Scientist: The target is a bacterial MarR family transcriptional regulator, with this sequence: MNSSMALSALFLDIFRANALLVAAGDQLVAPLGLTSARWQVLGTVAMAPAPQPVAHIARDMGLARQSVQRLVNELVEAGLVELRENPHHRRSKLVCLTDQGRQAVASIHKLQRPWVDGLATGLDSEKIAIAAEVLQTLRQRLAQSTDESSD

The starting design is a 79-residue minibinder: SEEERQEVIALIRHIIATAEELSAKEQALLQEAAEAANGNEPESPRGEREDKLRVTRAQLQIALALLAYYTPKLEEINQ

Predicted complex (target, then binder):
């Protein structure tokens, strides 16, 4: 199989794997009142070295700002994040974890670890690393192509 | 060659199976939306469903484009 056919098959597997990961994530975090989408935003906020506004979070995730704004509003309503004044830009509130948000992140990690360990059973770590390199290269090429088309 | 032919056939079958799964997911999301339209659905579940639908449709478009590309390739190999 040539590289173009192999890459085409990989695209299909990415689509199917994504659908399954989203569904599995929804099931995993449902007892915490979360969804895969809310989990991804919450995780991005938790991993950031400093609180960020919605626009930055959306760019970081590669998602539409409106979609991230809705998810952040849900997380505020749930008490997991709060919006604070941005000392550098008054119109751009910062998304910050609350104490309850930090507890939710810790609870997610407790659920996630055995789930990932189960999925990893029998998988070759060298093959996983190779797959990650291919996906990284693909992400870089797609991001570059998008920029050139915009101009 | 027969090996090339079998590789293209296997890829086409993979494309079709993927498109069928994506189409089924699209129909399930549309059915969910139709049922929710009869009630007062909160903004957040609707927004998440709309995001999932957008992604599903984009993926289906790619799968169908691959099908259109590789179907003629099979005919070329038969010569």
């Amino acid at each position: 199989m040539n590289s173009s056919m192999a890459l085409s098959a990989l695209f299909l597997d990415i689509f199917r794997a994504n659908a399954l990961l989203v569904a599995a994530g929804d099931q995993l975090v449902a007892p915490l009142g979360l969804t895969s989408a809310r989990w991804q935003v919450l995780g991005t906020v938790a991993m950031a070295p400093a609180p960020q506004p919605v626009a930055h979070i959306a760019r970081d995730m590669g998602l539409a700002r409106q979609s991230v704004q809705r998810l952040v509003n849900e997380l505020v309503e749930a008490g997991l994040v709060e919006l604070r004044e941005n000392p550098h830009h008054r119109r751009s509130k910062l998304v910050c974890l609350t104490d309850q948000g930090r507890q939710a992140v810790a609870s997610i990690h407790k659920l996630q670890r055995p789930w990932v360990d189960g999925l990893a059973t029998g998988l070759d770590s060298e093959k996983i690393a190779i797959a990650a390199e291919v996906l990284q290269t693909l992400r870089q090429r797609l991001a570059q192509s998008t920029d050139e088309s915009s101009d | 060659s027969e090996e090339e032919r079998q590789e293209v056939i296997a890829l086409i079958r993979h494309i079709i199976a993927t498109a069928e799964e994506l189409s089924a997911k699209e129909q399930a999301l549309l059915q969910e939306a139709a049922e929710a339209a009869n009630g007062n659905e909160p903004e957040s579940p609707r927004g998440e469903r709309e995001d999932k639908l957008r992604v599903t449709r984009a993926q289906l478009q790619i799968a169908l484009a691959l099908l259109a590309y590789y179907t003629p390739k099979l005919e070329e190999i038969n010569q």

Where does it sit?

Colleague: Binder helix 1 lies along the target's N-terminal stretch, from M1 to R16. Binder helix 2 meets that stretch at M5, S8, L12 and F15, and also reaches a more polar area that includes the target's D26, T35, S67, R70 and E74. All structures and binding effects here are computed, and only experiments could confirm them.

Scientist: The first trial is S44G, in binder helix 2. What happens?

Colleague: The modelled interface improves. Serine packs against the target's E74 and hydrogen-bonds to it, while glycine makes a hydrogen bond through its backbone. Removing the side chain may let the main chain approach the carboxylate more comfortably. This becomes the current lead, and each trial builds on, and is compared with, the lead at that point.

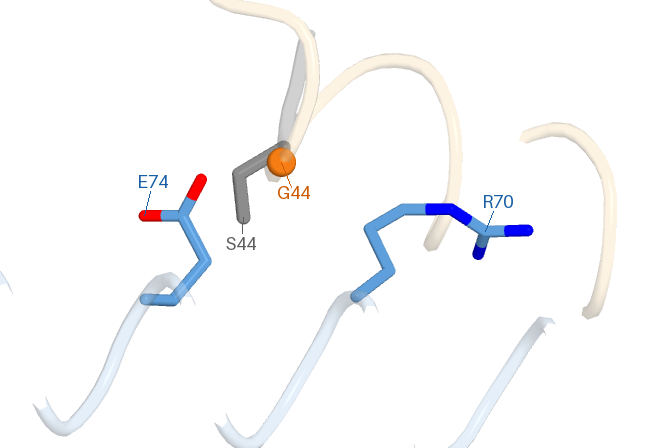
S44G near the target's R70 and E74, with the old side chain in gray, the new residue in orange and target residues in blue. Each close-up shows one of several predicted models, with close polar atoms joined by dashes; a bond that most other predictions lack is treated as absent in the text.

Scientist: What about Q59V, further along that helix?

Colleague: The modelled interface deteriorates sharply. Glutamine rests against the target's F15, but with valine the binder has no reliable placement. A short, branched side chain may fail to cover the ring, despite being more hydrophobic. Q59 stays.

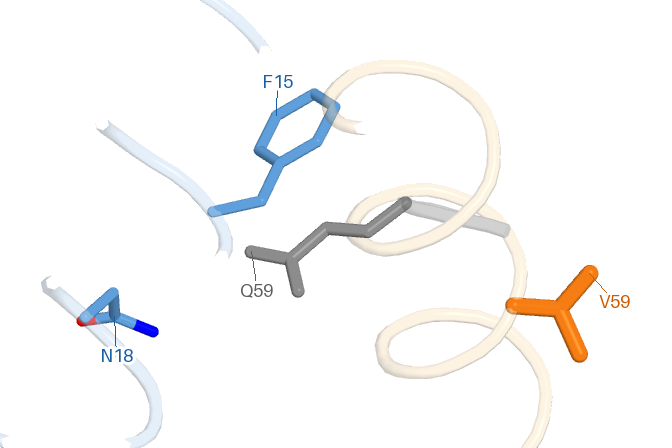
Q59V laid onto the earlier design's pose, with the target's F15 and N18.

Scientist: And H14Q in helix 1, together with P45V in helix 2?

Colleague: The modelled interface is essentially unchanged. Histidine packs against the target's A9, L12 and R16 and hydrogen-bonds to D13 and R16, whereas glutamine only grazes A9, L12 and R16. Proline brushes the target's E74, and valine has no lasting contact.

Elsewhere, binder G44 loses its hydrogen bond and L66 loses its packing on the target's L12, while binder T18 and Y70 gain hydrogen bonds to the target's R16 and S8. Gains and losses may cancel. Neither substitution is kept.

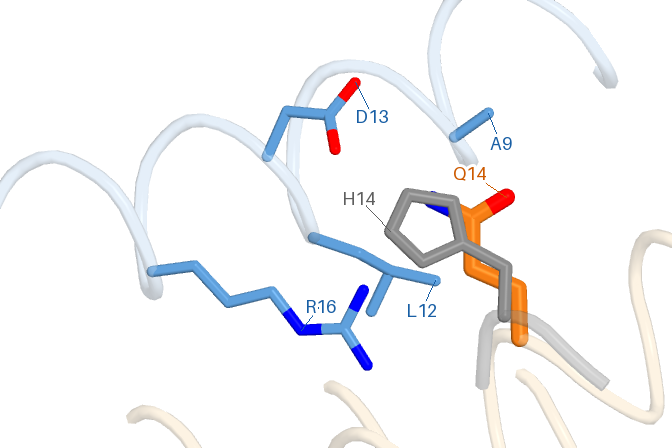
H14Q with the target's A9, L12, D13 and R16.

Scientist: How does P45A with L66R fare?

Colleague: It brings a large deterioration in the modelled interface. Binder P45 only skims the target, but L66, on helix 2, packs against the target's S8 and L12, and the variant cannot be placed with confidence. Putting a charge into that largely nonpolar contact is a plausible cause, though the pair doesn't isolate it. Both are dropped.

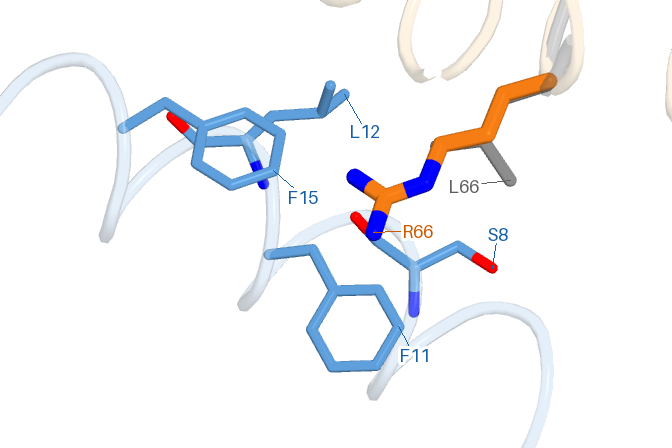
L66R laid onto the earlier design's pose, with the target's S8, F11, L12 and F15.

Scientist: Suppose helix 2 takes two tyrosines, G44Y and D51Y.

Colleague: The modelled interface deteriorates badly. Y44 has no stable contact to replace glycine's bond to the target's E74. Aspartate 51 hydrogen-bonds to the target's S67 and forms a salt bridge with R70, while tyrosine packs on the target's L63 instead. Binder G47 also loses its backbone bond to R70. The rings seem to disrupt a close polar fit, but either could be responsible. The current lead stands.

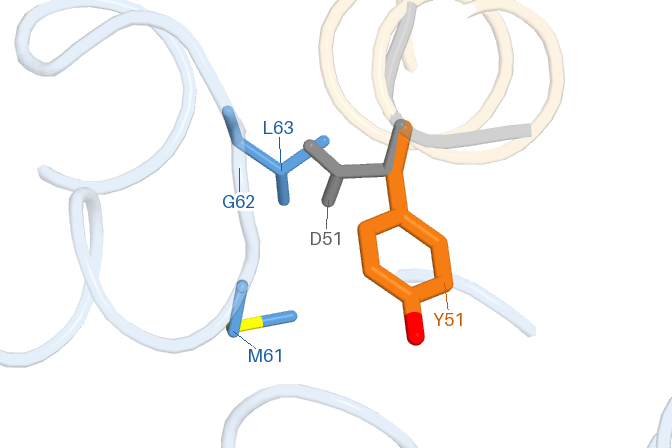
D51Y with the target's M61, G62 and L63, the old binder laid onto the new pose.

Scientist: What does D51E do on its own?

Colleague: Here the modelled interface deteriorates. Glutamate keeps the hydrogen bond to the target's S67, but the salt bridge to R70 disappears, as does binder G47's backbone bond to that arginine. The charge is the same, so the extra methylene probably puts the carboxylate out of position. Aspartate stays.

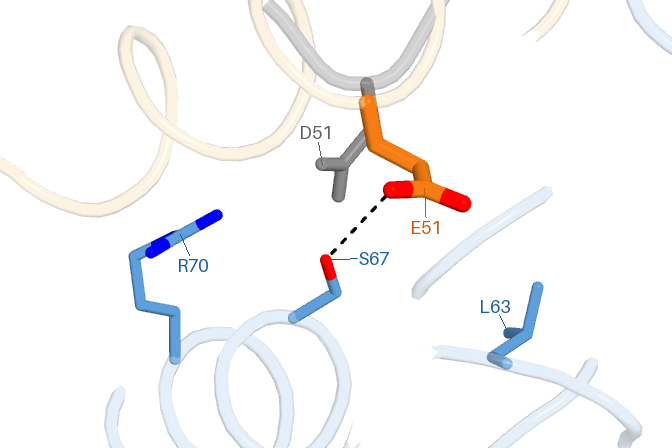
D51E with the target's L63, S67 and R70.

Scientist: Back at position 59, what about Q59T?

Colleague: The modelled interface suffers a steep deterioration. Glutamine's packing on the target's F15 gives way to an uncertain pose. Threonine is polar and valine is not, yet both are short, branch at the beta carbon and are less comfortable in a helix. That suggests reach or shape matters more than polarity. Q59 is retained.

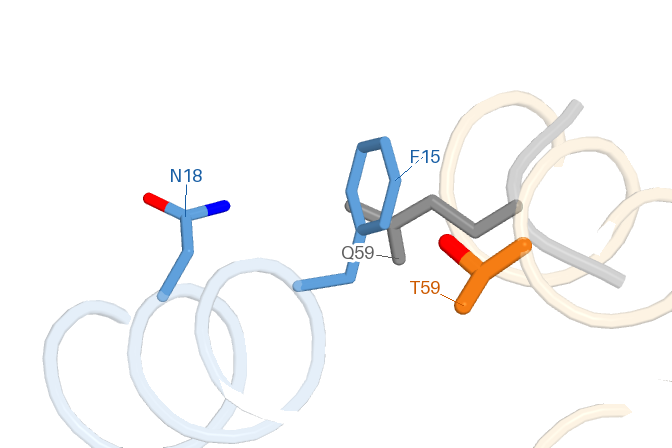
Q59T with the target's F15 and N18.

Scientist: And D51Q?

Colleague: The modelled interface deteriorates greatly. The neutral amide makes neither aspartate's salt bridge to the target's R70 nor its hydrogen bond to S67, and merely brushes L63 and S67. Binder E48 also ends up near the like-charged target E74. Glutamine costs more than glutamate does, suggesting that both charge and length count. It is discarded.

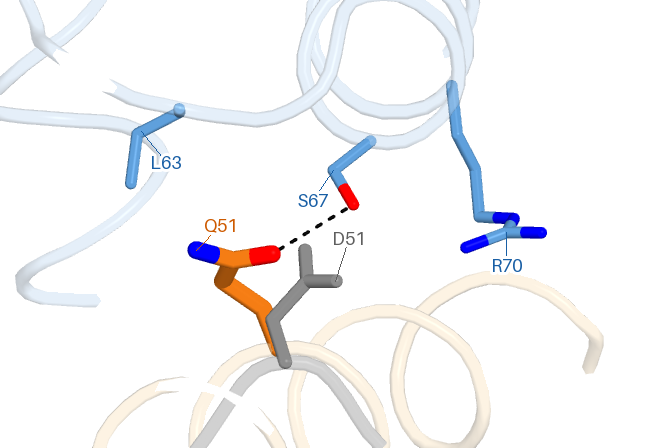
D51Q with the target's L63, S67 and R70.

Scientist: What comes of L66V alone?

Colleague: A severe deterioration of the modelled interface. Leucine lies against the target's S8 and L12, and with valine no dependable pose emerges. Taken with the arginine variant, this suggests the position needs both nonpolar character and leucine's size and shape. L66 remains.

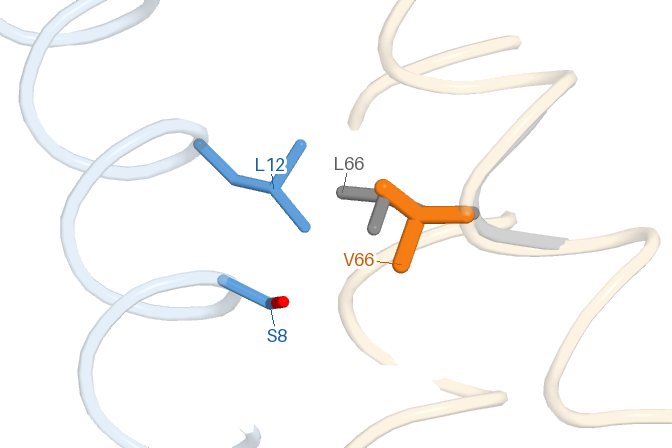
L66V with the target's S8 and L12.

Scientist: How about H14K, in helix 1?

Colleague: That improves the modelled interface. Lysine gives up histidine's contacts with the target's A9 and R16, still packs on L12, and turns the hydrogen bond with D13 into a salt bridge. Its carbon chain can lie along the leucine while its charged tip meets the aspartate, a pairing glutamine cannot offer. That likely explains the gain, and K14 joins the current lead.

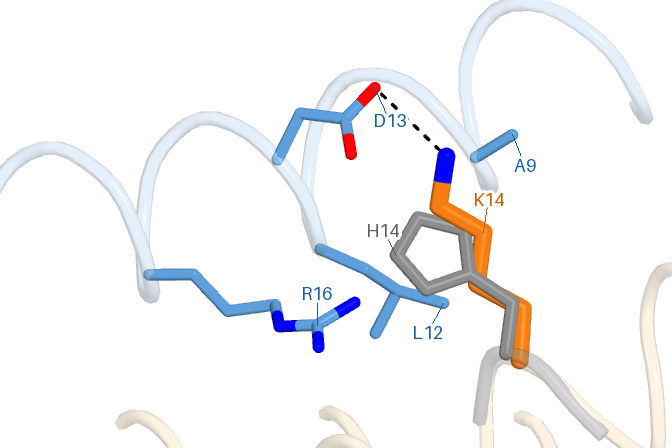
H14K with the target's A9, L12, D13 and R16.

Scientist: What is the effect of K73Q, toward the end of helix 2?

Colleague: The modelled interface holds steady. Neither lysine nor glutamine has a persistent contact with the target, so the charge here seems to matter little. It is not adopted.

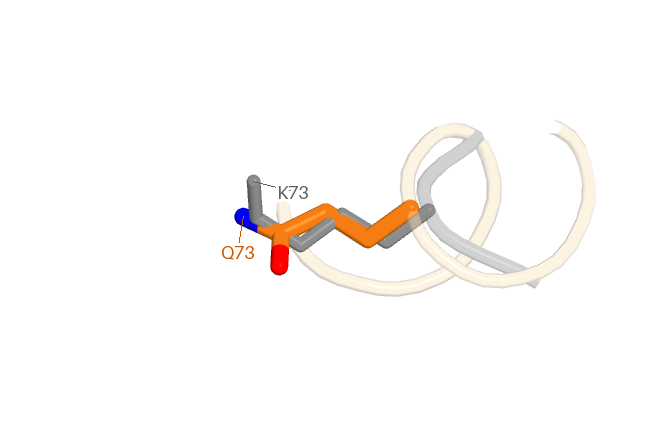
K73Q, with no target residue close enough to be drawn.

Scientist: And V55T, in the middle of that helix?

Colleague: The modelled interface deteriorates with this one. Valine and threonine both just graze the target's N18, so the local contacts don't explain it. Binder G44 loses its bond to the target's E74, which may reflect a shift of the helix, though that bond also vanishes in the H14Q and P45V trial at no net cost. Valine stays.

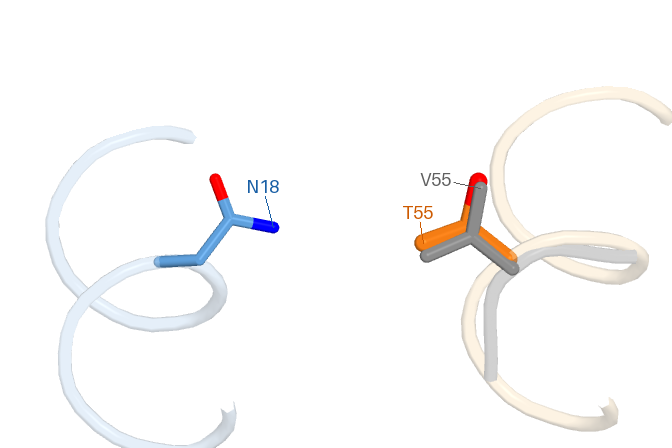
V55T with the target's N18.

Scientist: What happens with K52S, a turn earlier?

Colleague: There is no real change in the modelled interface. Lysine forms a salt bridge with the target's D26, and serine makes no lasting contact. The bridge appears dispensable, as charge pairs can be when water competes for them. The current lead keeps K52.

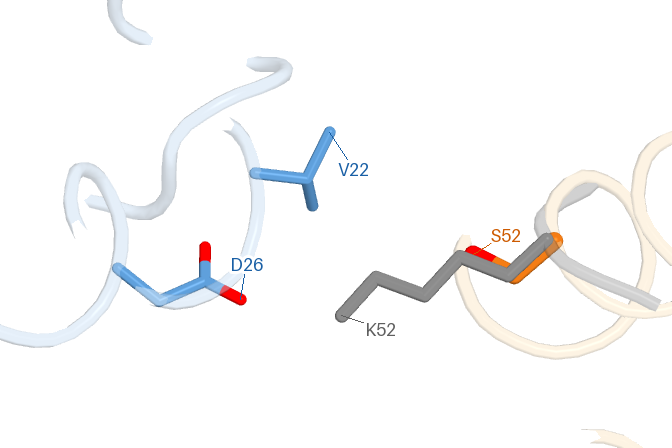
K52S with the target's V22 and D26.

Scientist: Now T18V, in helix 1?

Colleague: The modelled interface shows an improvement. Both residues pack against the target's L12 and R16. Valine has nearly the same shape, with a methyl in place of the hydroxyl, which probably suits the leucine and the carbon stem of the arginine better. V18 is carried forward.

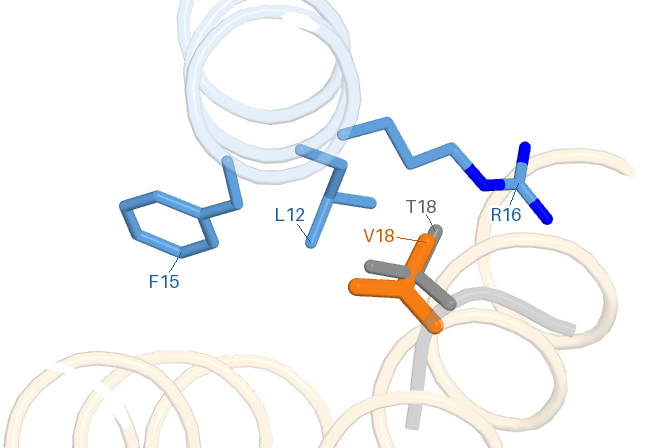
T18V with the target's L12, F15 and R16.

Scientist: What about K25R in helix 1, paired with P45V?

Colleague: Together they improve the modelled interface. Binder K25 and P45 make only glancing contact with the target's A19 and R38, respectively, and neither replacement touches the target consistently. The contacts offer no explanation, and neither substitution can be credited alone. Both enter the current lead.

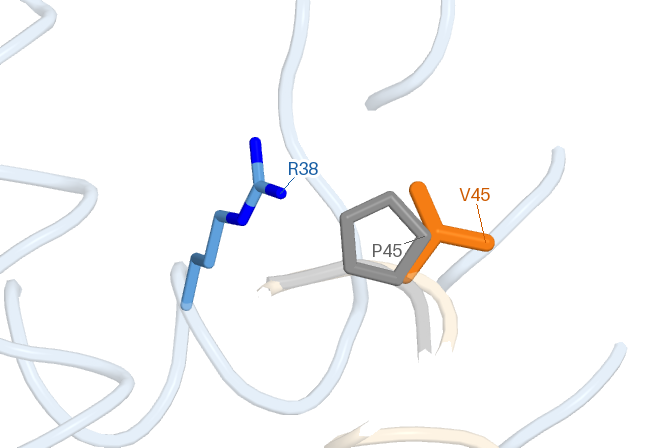
P45V with the target's R38.

Scientist: And A63Y, in helix 2?

Colleague: The modelled interface deteriorates drastically. Alanine lightly touches the target's L12, and with tyrosine the binder has no convincing pose. There is probably too little room for a ring between the packed helices. Alanine is kept.

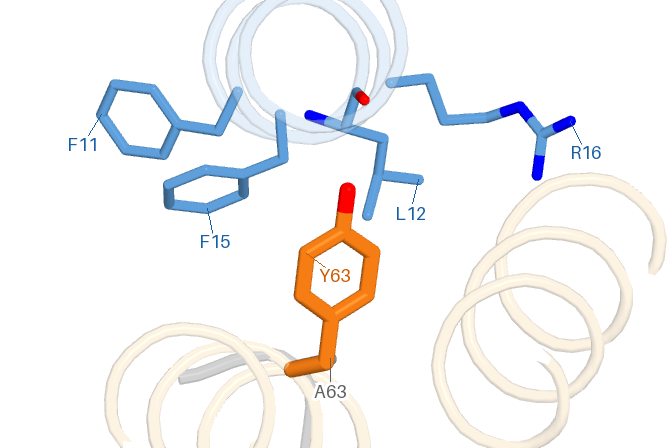
A63Y laid onto the earlier design's pose, with the target's F11, L12, F15 and R16.

Scientist: Which design is best overall?

Colleague: The one carrying H14K, T18V, K25R, S44G and P45V. Its modelled interface is greatly improved over the start, and its pose is predicted with confidence. Its sequence is: SEEERQEVIALIRKIIAVAEELSAREQALLQEAAEAANGNEPEGVRGEREDKLRVTRAQLQIALALLAYYTPKLEEINQ

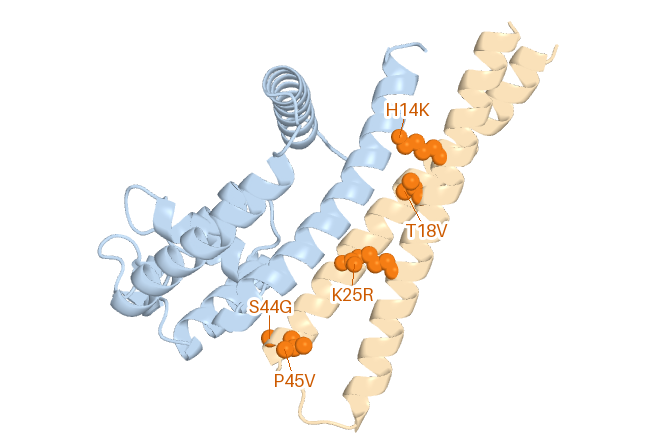
The final complex, with the target in pale blue, the binder in pale orange and side chains that differ from the start as orange spheres.

Scientist: So what does this target want from a binder?

Colleague: The predictions favor close, mostly nonpolar packing along the target's N-terminal helix. That means binder L66 against S8 and L12, V18 against L12 and R16, the long Q59 against F15, and a small residue at 63. Binder V8, L11, I15, I62 and Y70 fill out this surface, though no trial tests them.

Around it, they favor well-placed polar partners: lysine at 14 for the target's D13, aspartate at 51 for S67 and R70, and glycine at 44 for a backbone bond to E74. The charges at binder positions 52 and 73 seem optional.

They weigh against short, branched residues at 59 or 66, a bulky ring at 63, threonine at 55, and lengthening or neutralizing the aspartate at 51.